The target is a bacterial JAB domain-containing protein, or possibly one domain of it. The site is a surface where helix, strands and loops meet, offering both hydrophobic and acidic side chains.

Target sequence: MFIISENIYEQLIQDGKKALPREAVGLIFGRKEGTSEITESYVAAENISSSQSSFEFDKKFFETAIASAGSSLIALFHTHPNDLPIPSRKDIDGIGDWTHLKHLILSFYGEPKLKVWGIFNSQIVPEPWRIAK

Starting nanobody: DVQLVESGGGSVQAGGSLRLSCAASGRTSSIAVMAWFRQAPGKEREFVVAIIRVSGGASYADSVKGRFTISVDNAKDTVYLQMNSLKPEDTAVYYCAAGTKISVREKIFDYWGLGTQVTVSS

This is the structural model for those sequences.
């Protein structure tokens, strides 16, 4: 179960809307409690991609953030301005070896819709999630 | 309404060390990344290092990697830059910057200090 605080959910919506028509991207920090993951903070990142249908981090900063964060980095976030909240082939291929992280995708195709995914061996697995007060 | 105040600049001989501090005040809860930039006379301001406050993750410019170390004390809303093995080419005004987004690019940072002079003589 992936548990998202109301405040962080609002931040994701706001950041996603502000970035339109481009993709927003960021890091989600939190903790594990049993089989659940609980969000504690969201940090937006500059999307350095030139394309509206993709996102890109500064690779060096991303790798350092993962190395220094240990288990406190629990998820990656990005938006799909004009597509369903489902990982694309590019999203799946872009994960590399970071299979321990969850992936939050917020779609603005129609009403805003968030989904949470695990990605393992190029396969996507839906993760149950809820908003917590 | 965030203010950044640098301190710890000064003059040292080549091979020496200095420690810079940058204290943030005001609405600091929105700040996710803090950074140091520097500007030598007649040159454009350049990136030195940035740190993600919640994790301590940092990215260094190649010219300072291995010599400079950034750290953050979130209880004091302060970042430190330990500068070792200083060279004359490190002579510059050092600026503290802060923003809400992970980036190494100057234009992404929302708040800036006034700078502190570092002079390294041979």
């Amino acid at each position: 179960m992936f548990i998202i605080s109301e405040n962080i959910y609002e931040q994701l919506i706001q950041d996603g809307k502000k970035a339109l028509p481009r993709e927003a991207v960021g890091l989600i920090f939190g903790r594990k409690e049993g089989t659940s993951e609980i969000t504690e903070s969201y940090v937006a990142a500059e999307n350095i991609s030139s394309s509206q249908s993709s996102f890109e981090f500064d690779k060096k900063f991303f790798e350092t953030a993962i190395a220094s964060a240990g288990s406190s980095l629990i998820a990656l976030f990005h938006t799909h301005p004009n597509d369903l909240p489902i990982p694309s082939r590019k999203d799946i291929d872009g994960i590399g070896d970071w299979t321990h992280l969850k992936h939050l995708i917020l779609s603005f195709y129609g009403e805003p819709k968030l989904k949470v995914w695990g990605i393992f061996n190029s396969q996507i697995v839906p993760e149950p999630w809820r908003i917590a007060k | 309404d965030v203010q950044l105040v640098e301190s710890g600049g000064g003059s040292v001989q080549a091979g020496g060390s200095l420690r810079l501090s940058c204290a943030a005040s005001g609405r600091t809860s929105s700040i996710a990344v803090m950074a140091w930039f520097r500007q030598a006379p007649g040159k454009e301001r350049e990136f030195v290092v940035a740190i993600i406050r919640v994790s301590g993750g940092a990215s260094y410019a190649d010219s300072v990697k291995g010599r400079f170390t950034i750290s953050v004390d979130n209880a004091k809303d302060t970042v430190y830059l330990q500068m070792n093995s200083l060279k004359p080419e490190d002579t510059a005004v050092y600026y503290c910057a802060a923003g809400t987004k992970i980036s190494v690019r100057e234009k992404i940072f929302d708040y800036w200090g006034l700078g502190t002079q570092v002079t390294v003589s041979s």

Residues are numbered sequentially along each chain, not by an antibody scheme. Every structure and binding outcome here is a prediction from a modeled interface, not a measurement. Each trial mutates the template, the best binder so far, beginning with the starting nanobody.

## Trial 1: CDR3

Problem: True or false: Thr100 to Ile with Arg105 to Ile costs the binder some predicted binding.

Solution: True, and the predicted loss is large. In the template, Thr100 only grazes target Val43 and Ala44, while Arg105 forms a salt bridge with target Glu46. Isoleucine cannot pair with that charge, a plausible cause, but the variant has no reliable pose to inspect. The template stays.

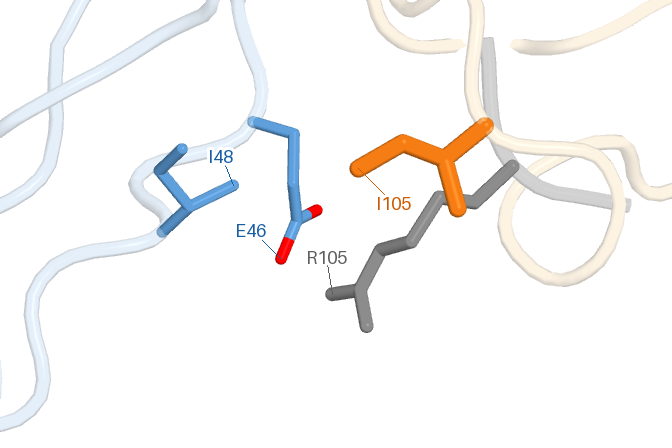
Arg105 to Ile near target Glu46 and Ile48, with the old side chain gray, the new one orange and target residues blue. The close-ups each come from a single predicted structure, whose polar contacts are dashed; a bond that most other predictions lack is treated as absent in the text.

## Trial 2: CDR2 and CDR3

Problem: Do Ser59 to Thr and Ile102 to Thr make the binder stick better in the model?

Solution: No, predicted binding is far worse. Ser59 rests against target Phe61. Ile102 nestles among target Leu27, Val43, Ala45 and Phe61, its backbone hydrogen-bonded to that of Ala44 and Glu46. A smaller, polar threonine probably suits this greasy pocket poorly, though no dependable pose emerges and either mutation could contribute.

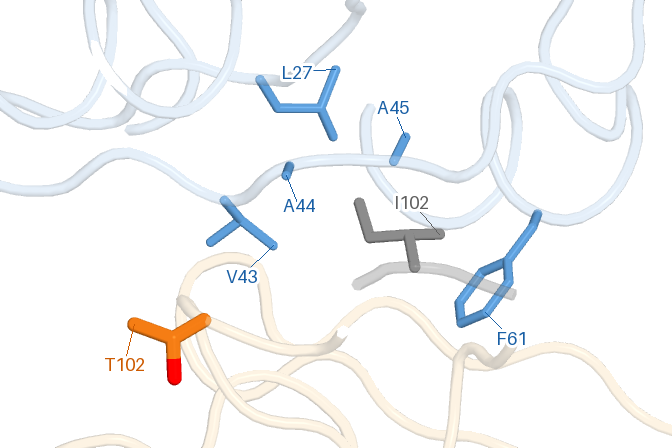
Ile102 to Thr, laid onto the template's pose, near target Leu27, Val43 and Phe61.

## Trial 3: CDR2

Problem: Do Gly57 to Asn and Ser59 to Lys tend to improve or spoil predicted binding?

Solution: They tend to spoil it. The Gly57 backbone hydrogen-bonds to target Ser68, and Ser59 lies against target Phe61. Longer polar side chains may fit badly along this helix, but the variant cannot be placed with confidence.

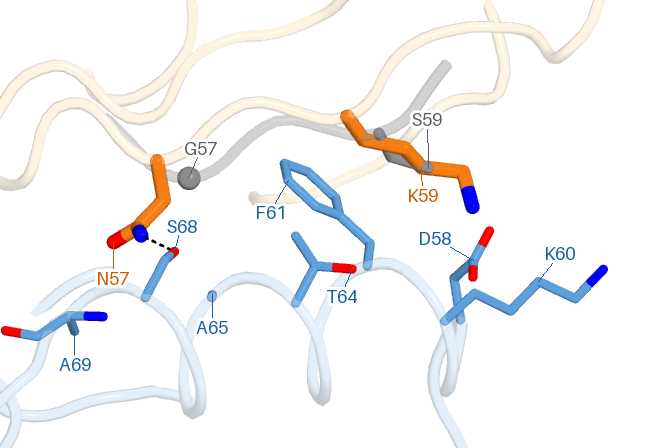
Gly57 to Asn and Ser59 to Lys near target Lys60, Phe61 and Ser68.

## Trial 4: CDR2 and CDR3

Problem: Is the variant with Ile52 to Phe, Ile102 to Thr and Ile108 to Arg worth pursuing?

Solution: No, it is predicted to bind far worse. Ile52 and Ile102 both contact target Phe61, and Ile108 leans on target Glu46. Arginine might seem a natural partner for that acid, but no trustworthy pose supports the pairing. Threonine at binder position 102 again accompanies a large loss, making it a suspect.

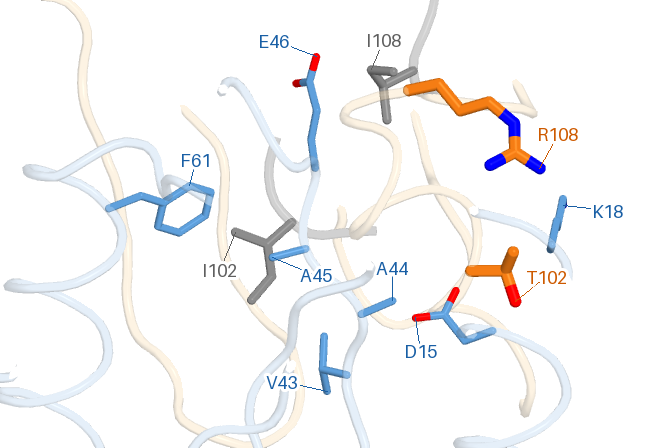
Ile102 to Thr and Ile108 to Arg, laid onto the template's pose, near target Val43, Glu46 and Phe61.

## Trial 5: CDR2 and CDR3

Problem: True or false: Ala50 to Val, Gly57 to Ala and Ile108 to Val together cost predicted binding.

Solution: False; the model gains binding. Val50 still contacts target Phe61, and Val108 target Glu46. Ala57 packs against target Ala65 and Ala69, while the backbone hydrogen bond to target Ser68 passes from binder residue 57 to Ala58. Binder Ile52 gains target Phe29 and Val43, although Ala32 loosens from target Val43 and Ser55 from target Ala69. Small hydrophobic additions plausibly tighten the fit. All three mutations enter the template.

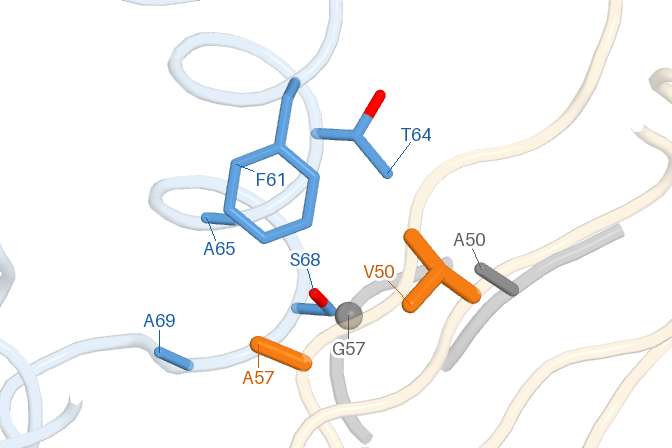
Gly57 to Ala and Ala50 to Val near target Phe61, Ala65 and Ala69.

## Trial 6: CDR1 and CDR2

Problem: Do Ala32 to Pro and Ala58 to Ser make the modeled binder stick better?

Solution: No, predicted binding stays roughly where it was. Proline, like alanine, only brushes target Val43. Ser58 keeps the hydrogen bond to target Ser68, which uses the binder's backbone and so needs no particular side chain. Neither mutation is kept.

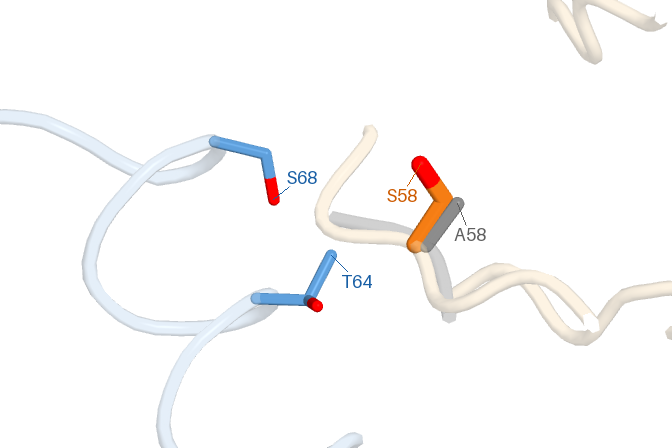
Ala58 to Ser near target Thr64 and Ser68.

## Trial 7: CDR2 and CDR3

Problem: Do Ala57 to Trp and Ser103 to Arg improve or spoil predicted binding?

Solution: They spoil it, and the binder takes a different pose. Residue 57 trades target Ala65 and Ala69 for Phe62, Ile66 and Leu73. Residue 103 gives up its hydrogen bond with target Glu46, instead contacting target Glu56 and making a backbone hydrogen bond to target Trp98. The bulkier side chains may not fit the original arrangement.

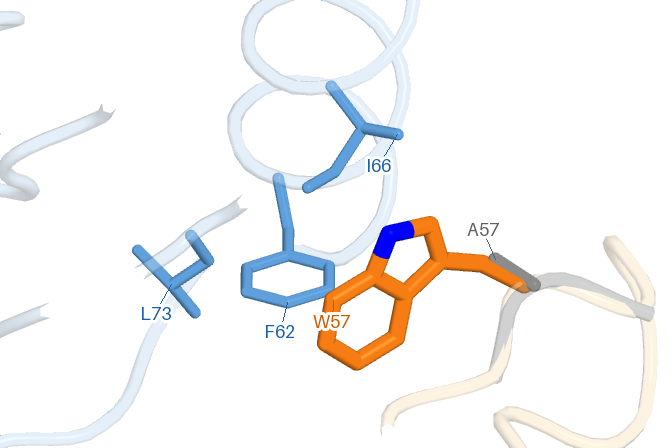
Ala57 to Trp, with the old binder laid onto the new pose, near target Phe62, Ile66 and Leu73.

## Trial 8: CDR3

Problem: Is the variant with Ile102 to Lys and Val104 to Arg worth pursuing?

Solution: No, predicted binding falls sharply. Val104 only skims target Asp58, while Ile102 occupies the hydrophobic pocket. No convincing pose results, but burying lysine's charge there would probably cost more than arginine could gain near the aspartate.

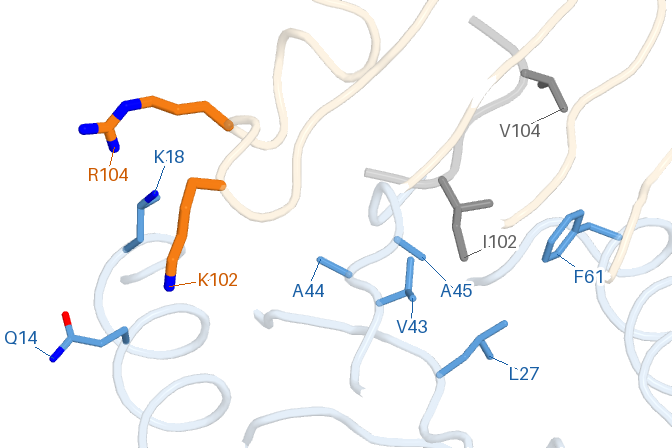
Ile102 to Lys and Val104 to Arg, laid onto the template's pose, near target Leu27, Val43 and Phe61.

## Trial 9: CDR2 and CDR3

Problem: True or false: Ile52 to Phe with Lys101 to Tyr costs predicted binding.

Solution: True, and heavily. Ile52 sits among target Phe29, Val43 and Phe61, and Lys101 lies along target Ala44 and Ala45. Rigid rings may crowd these spaces, but the model finds no reliable pose, and the blame cannot be divided.

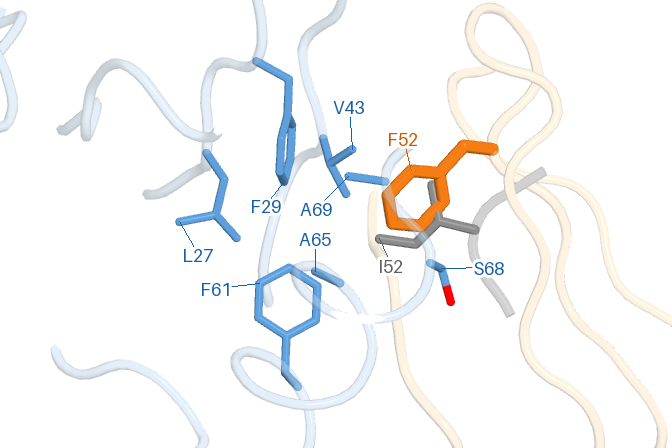
Ile52 to Phe near target Phe29, Val43 and Phe61.

## Trial 10: CDR2 and CDR3

Problem: Do Ala58 to Gln, Lys101 to Phe and Arg105 to Tyr make the modeled binder stick better?

Solution: No, predicted binding is much worse, and the pose is uncertain. The template's Ala58 bonds to target Ser68 through its backbone, which glutamine could in principle also do. Likelier causes are a ring replacing Lys101 beside target Ala44 and Ala45, and the removal of Arg105's salt bridge with target Glu46.

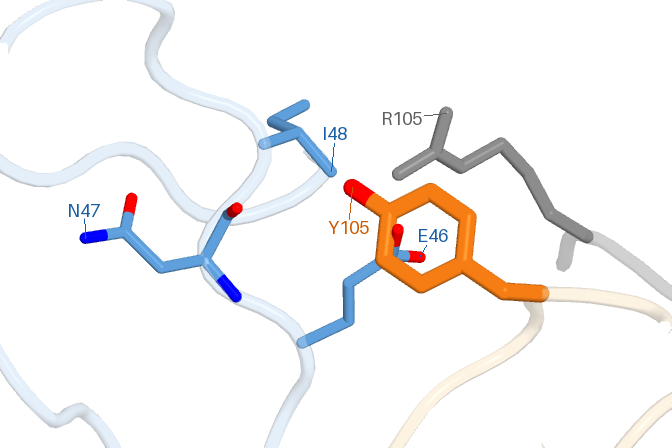
Arg105 to Tyr, laid onto the template's pose, near target Glu46, Asn47 and Ile48.

## Trial 11: CDR2 and CDR3

Problem: Do Ala58 to Ser and Ile102 to Leu improve or spoil predicted binding?

Solution: They improve it. Leu102 keeps the backbone hydrogen bonds to target Ala44 and Glu46 and the packing with Ala45 and Phe61, while exchanging Leu27 and Val43 for Phe62. Ser58 preserves the bond to target Ser68. Binder Ala32 regains target Val43, and Ser59 hydrogen-bonds to the backbone of target Phe61. Since Ser58 accompanied little change in trial 6, leucine's differently branched hydrophobic shape is the likelier source. Both mutations join the template.

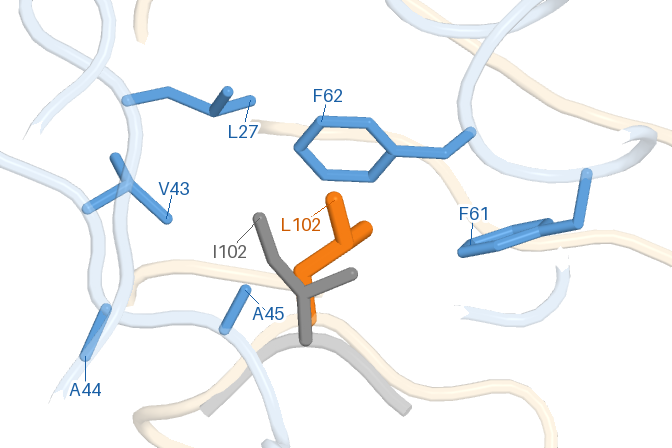
Ile102 to Leu near target Ala45, Phe61 and Phe62.

## Trial 12: CDR2

Problem: Is the variant with Ser55 to Ala and Ser59 to Asn worth pursuing?

Solution: No, it is predicted to bind worse. Ala55 still touches target Phe29. Asn59 contacts target Phe61 and Thr64 but lacks serine's hydrogen bond. Binder Ala57 gains target Ser68, while Leu102 loses target Phe62. The larger asparagine may disturb the fit against the helix.

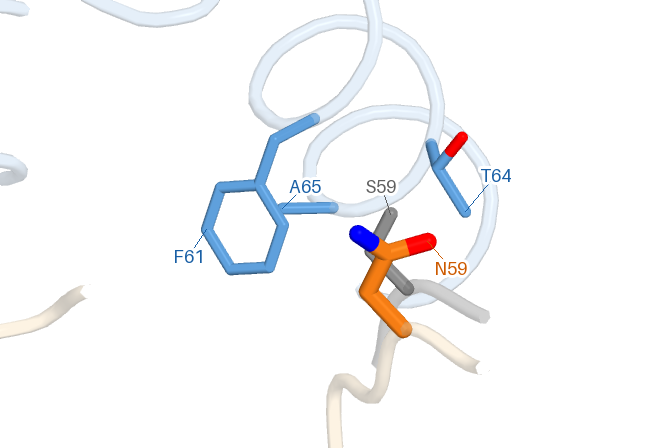
Ser59 to Asn near target Phe61, Thr64 and Ala65.

## Trial 13: CDR2

Problem: True or false: Ser55 to Met with Ser59 to Asn costs predicted binding.

Solution: True, by a wide margin. Asn59 behaves as before, and Met55 contacts target Phe29, but binder Val54 loses that ring and Ala32 loses target Val43. Only residue 55 differs from trial 12, so methionine fares worse than alanine here, perhaps because its length displaces its neighbors.

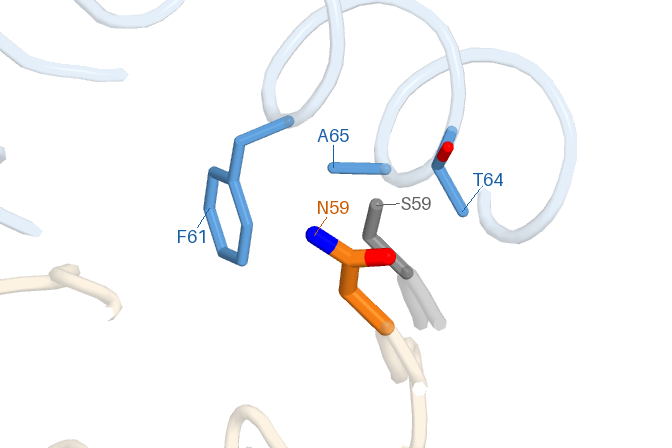
Ser59 to Asn in this variant, beside target Phe61, Thr64 and Ala65.

## Trial 14: CDR2 and CDR3

Problem: Do Ser58 to Gly and Val104 to Leu make the modeled binder stick better?

Solution: No, predicted binding is about the same. Gly58 retains the backbone bond to target Ser68, which binder Ala57 now touches too. Leu104 keeps valine's contact with target Phe61 and reaches target Asp58, but has no polar group to offer it. The template stays.

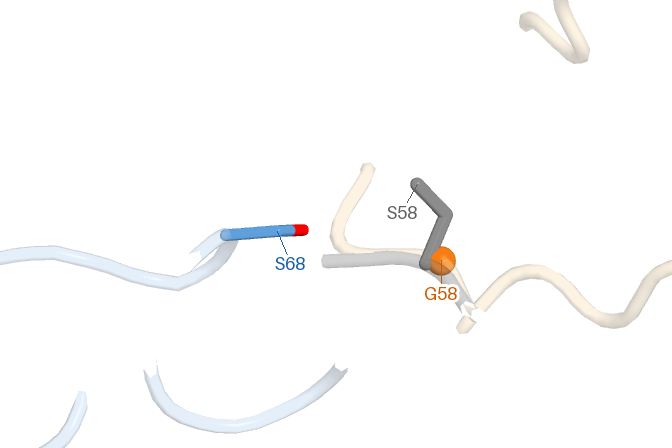
Ser58 to Gly beside target Ser68.

## Trial 15: CDR2 and CDR3

Problem: Do Ser55 to Asp and Val104 to Tyr improve or spoil predicted binding?

Solution: They improve it. Asp55 keeps target Phe29, adds packing with target Ala69 and Gly70, and hydrogen-bonds to the Gly70 backbone and Ser72. Tyr104 keeps target Phe61, adds Ile48 and hydrogen-bonds to Asp58. Both seem to pair packing with a well-placed polar group, though their contributions cannot be separated. Both enter the template.

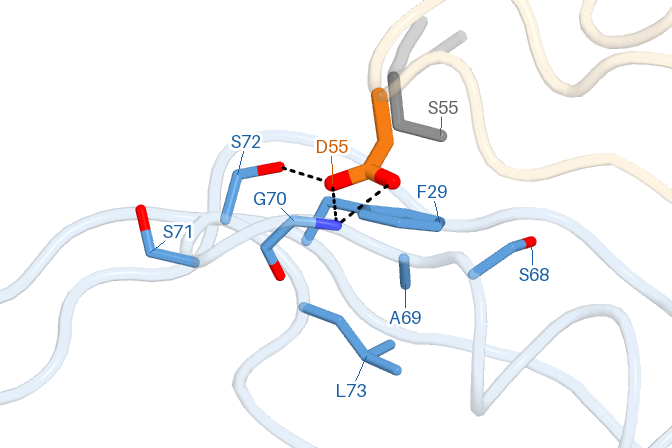
Ser55 to Asp near target Phe29, Gly70 and Ser72.

## Trial 16: CDR1, CDR2 and CDR3

Problem: Is the variant with Val33 to Thr, Ser59 to Thr and Tyr104 to Ile worth pursuing?

Solution: No, it is predicted to bind far worse. Residue 33 remains marginal beside target Val43. Thr59 keeps target Phe61 and Thr64 and adds hydrogen bonds to the backbone of Phe61 and Ala65. Ile104, however, retains only target Phe61, losing Ile48 and the bond to Asp58, and binder Lys101 slips from target Ala45 and Glu46. Losing tyrosine is a plausible cause, although Thr59 also accompanied a large loss in trial 2.

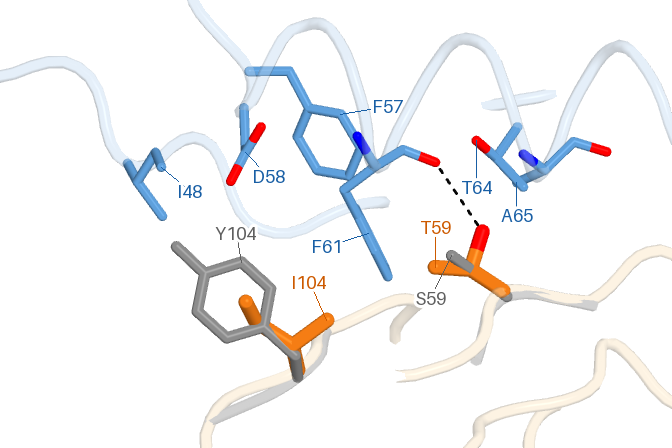
Ser59 to Thr and Tyr104 to Ile near target Ile48, Asp58, Phe61 and Thr64.

## What the target wants

The best design comes from trial 15 and carries the mutations of trials 5, 11 and 15. It has a confidently modeled interface and is predicted to bind far better than the start.

Final nanobody: DVQLVESGGGSVQAGGSLRLSCAASGRTSSIAVMAWFRQAPGKEREFVVVIIRVDGASSYADSVKGRFTISVDNAKDTVYLQMNSLKPEDTAVYYCAAGTKLSYREKVFDYWGLGTQVTVSS

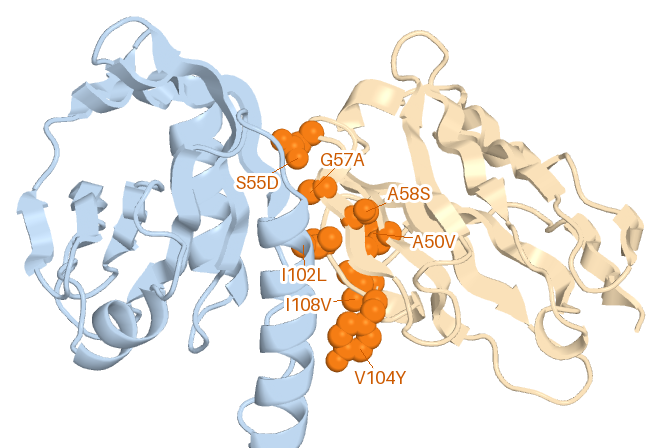
The final complex, with the target pale blue, the binder pale orange and side chains that differ from the start as orange spheres.

The predictions favor hydrophobic cover for the target's aromatic residues. Binder Phe47, Val50, Leu102 and Tyr104 surround target Phe61, while binder Ile52 and Val54 cover target Phe29. Position 102 appears to need an aliphatic side chain, with leucine the best tried, and its backbone pairs with target Ala44 and Glu46.

Along the target helix, they favor small binder residues: alanine at 57, serine at 59, and alanine, serine or glycine at 58, whose backbone bonds to target Ser68. They also favor matched polar partners: binder Asp55 for target Gly70 and Ser72, Tyr104 for target Asp58, and Ser103 and Arg105 for target Glu46.

The predictions argue against polar or charged residues at binder position 102, rings at 52 or 101, methionine at 55, enlarging Ala57 or Ser59, and replacing Arg105 or Tyr104. Most of these warnings rest on combined mutations, so they are inferences rather than isolated effects.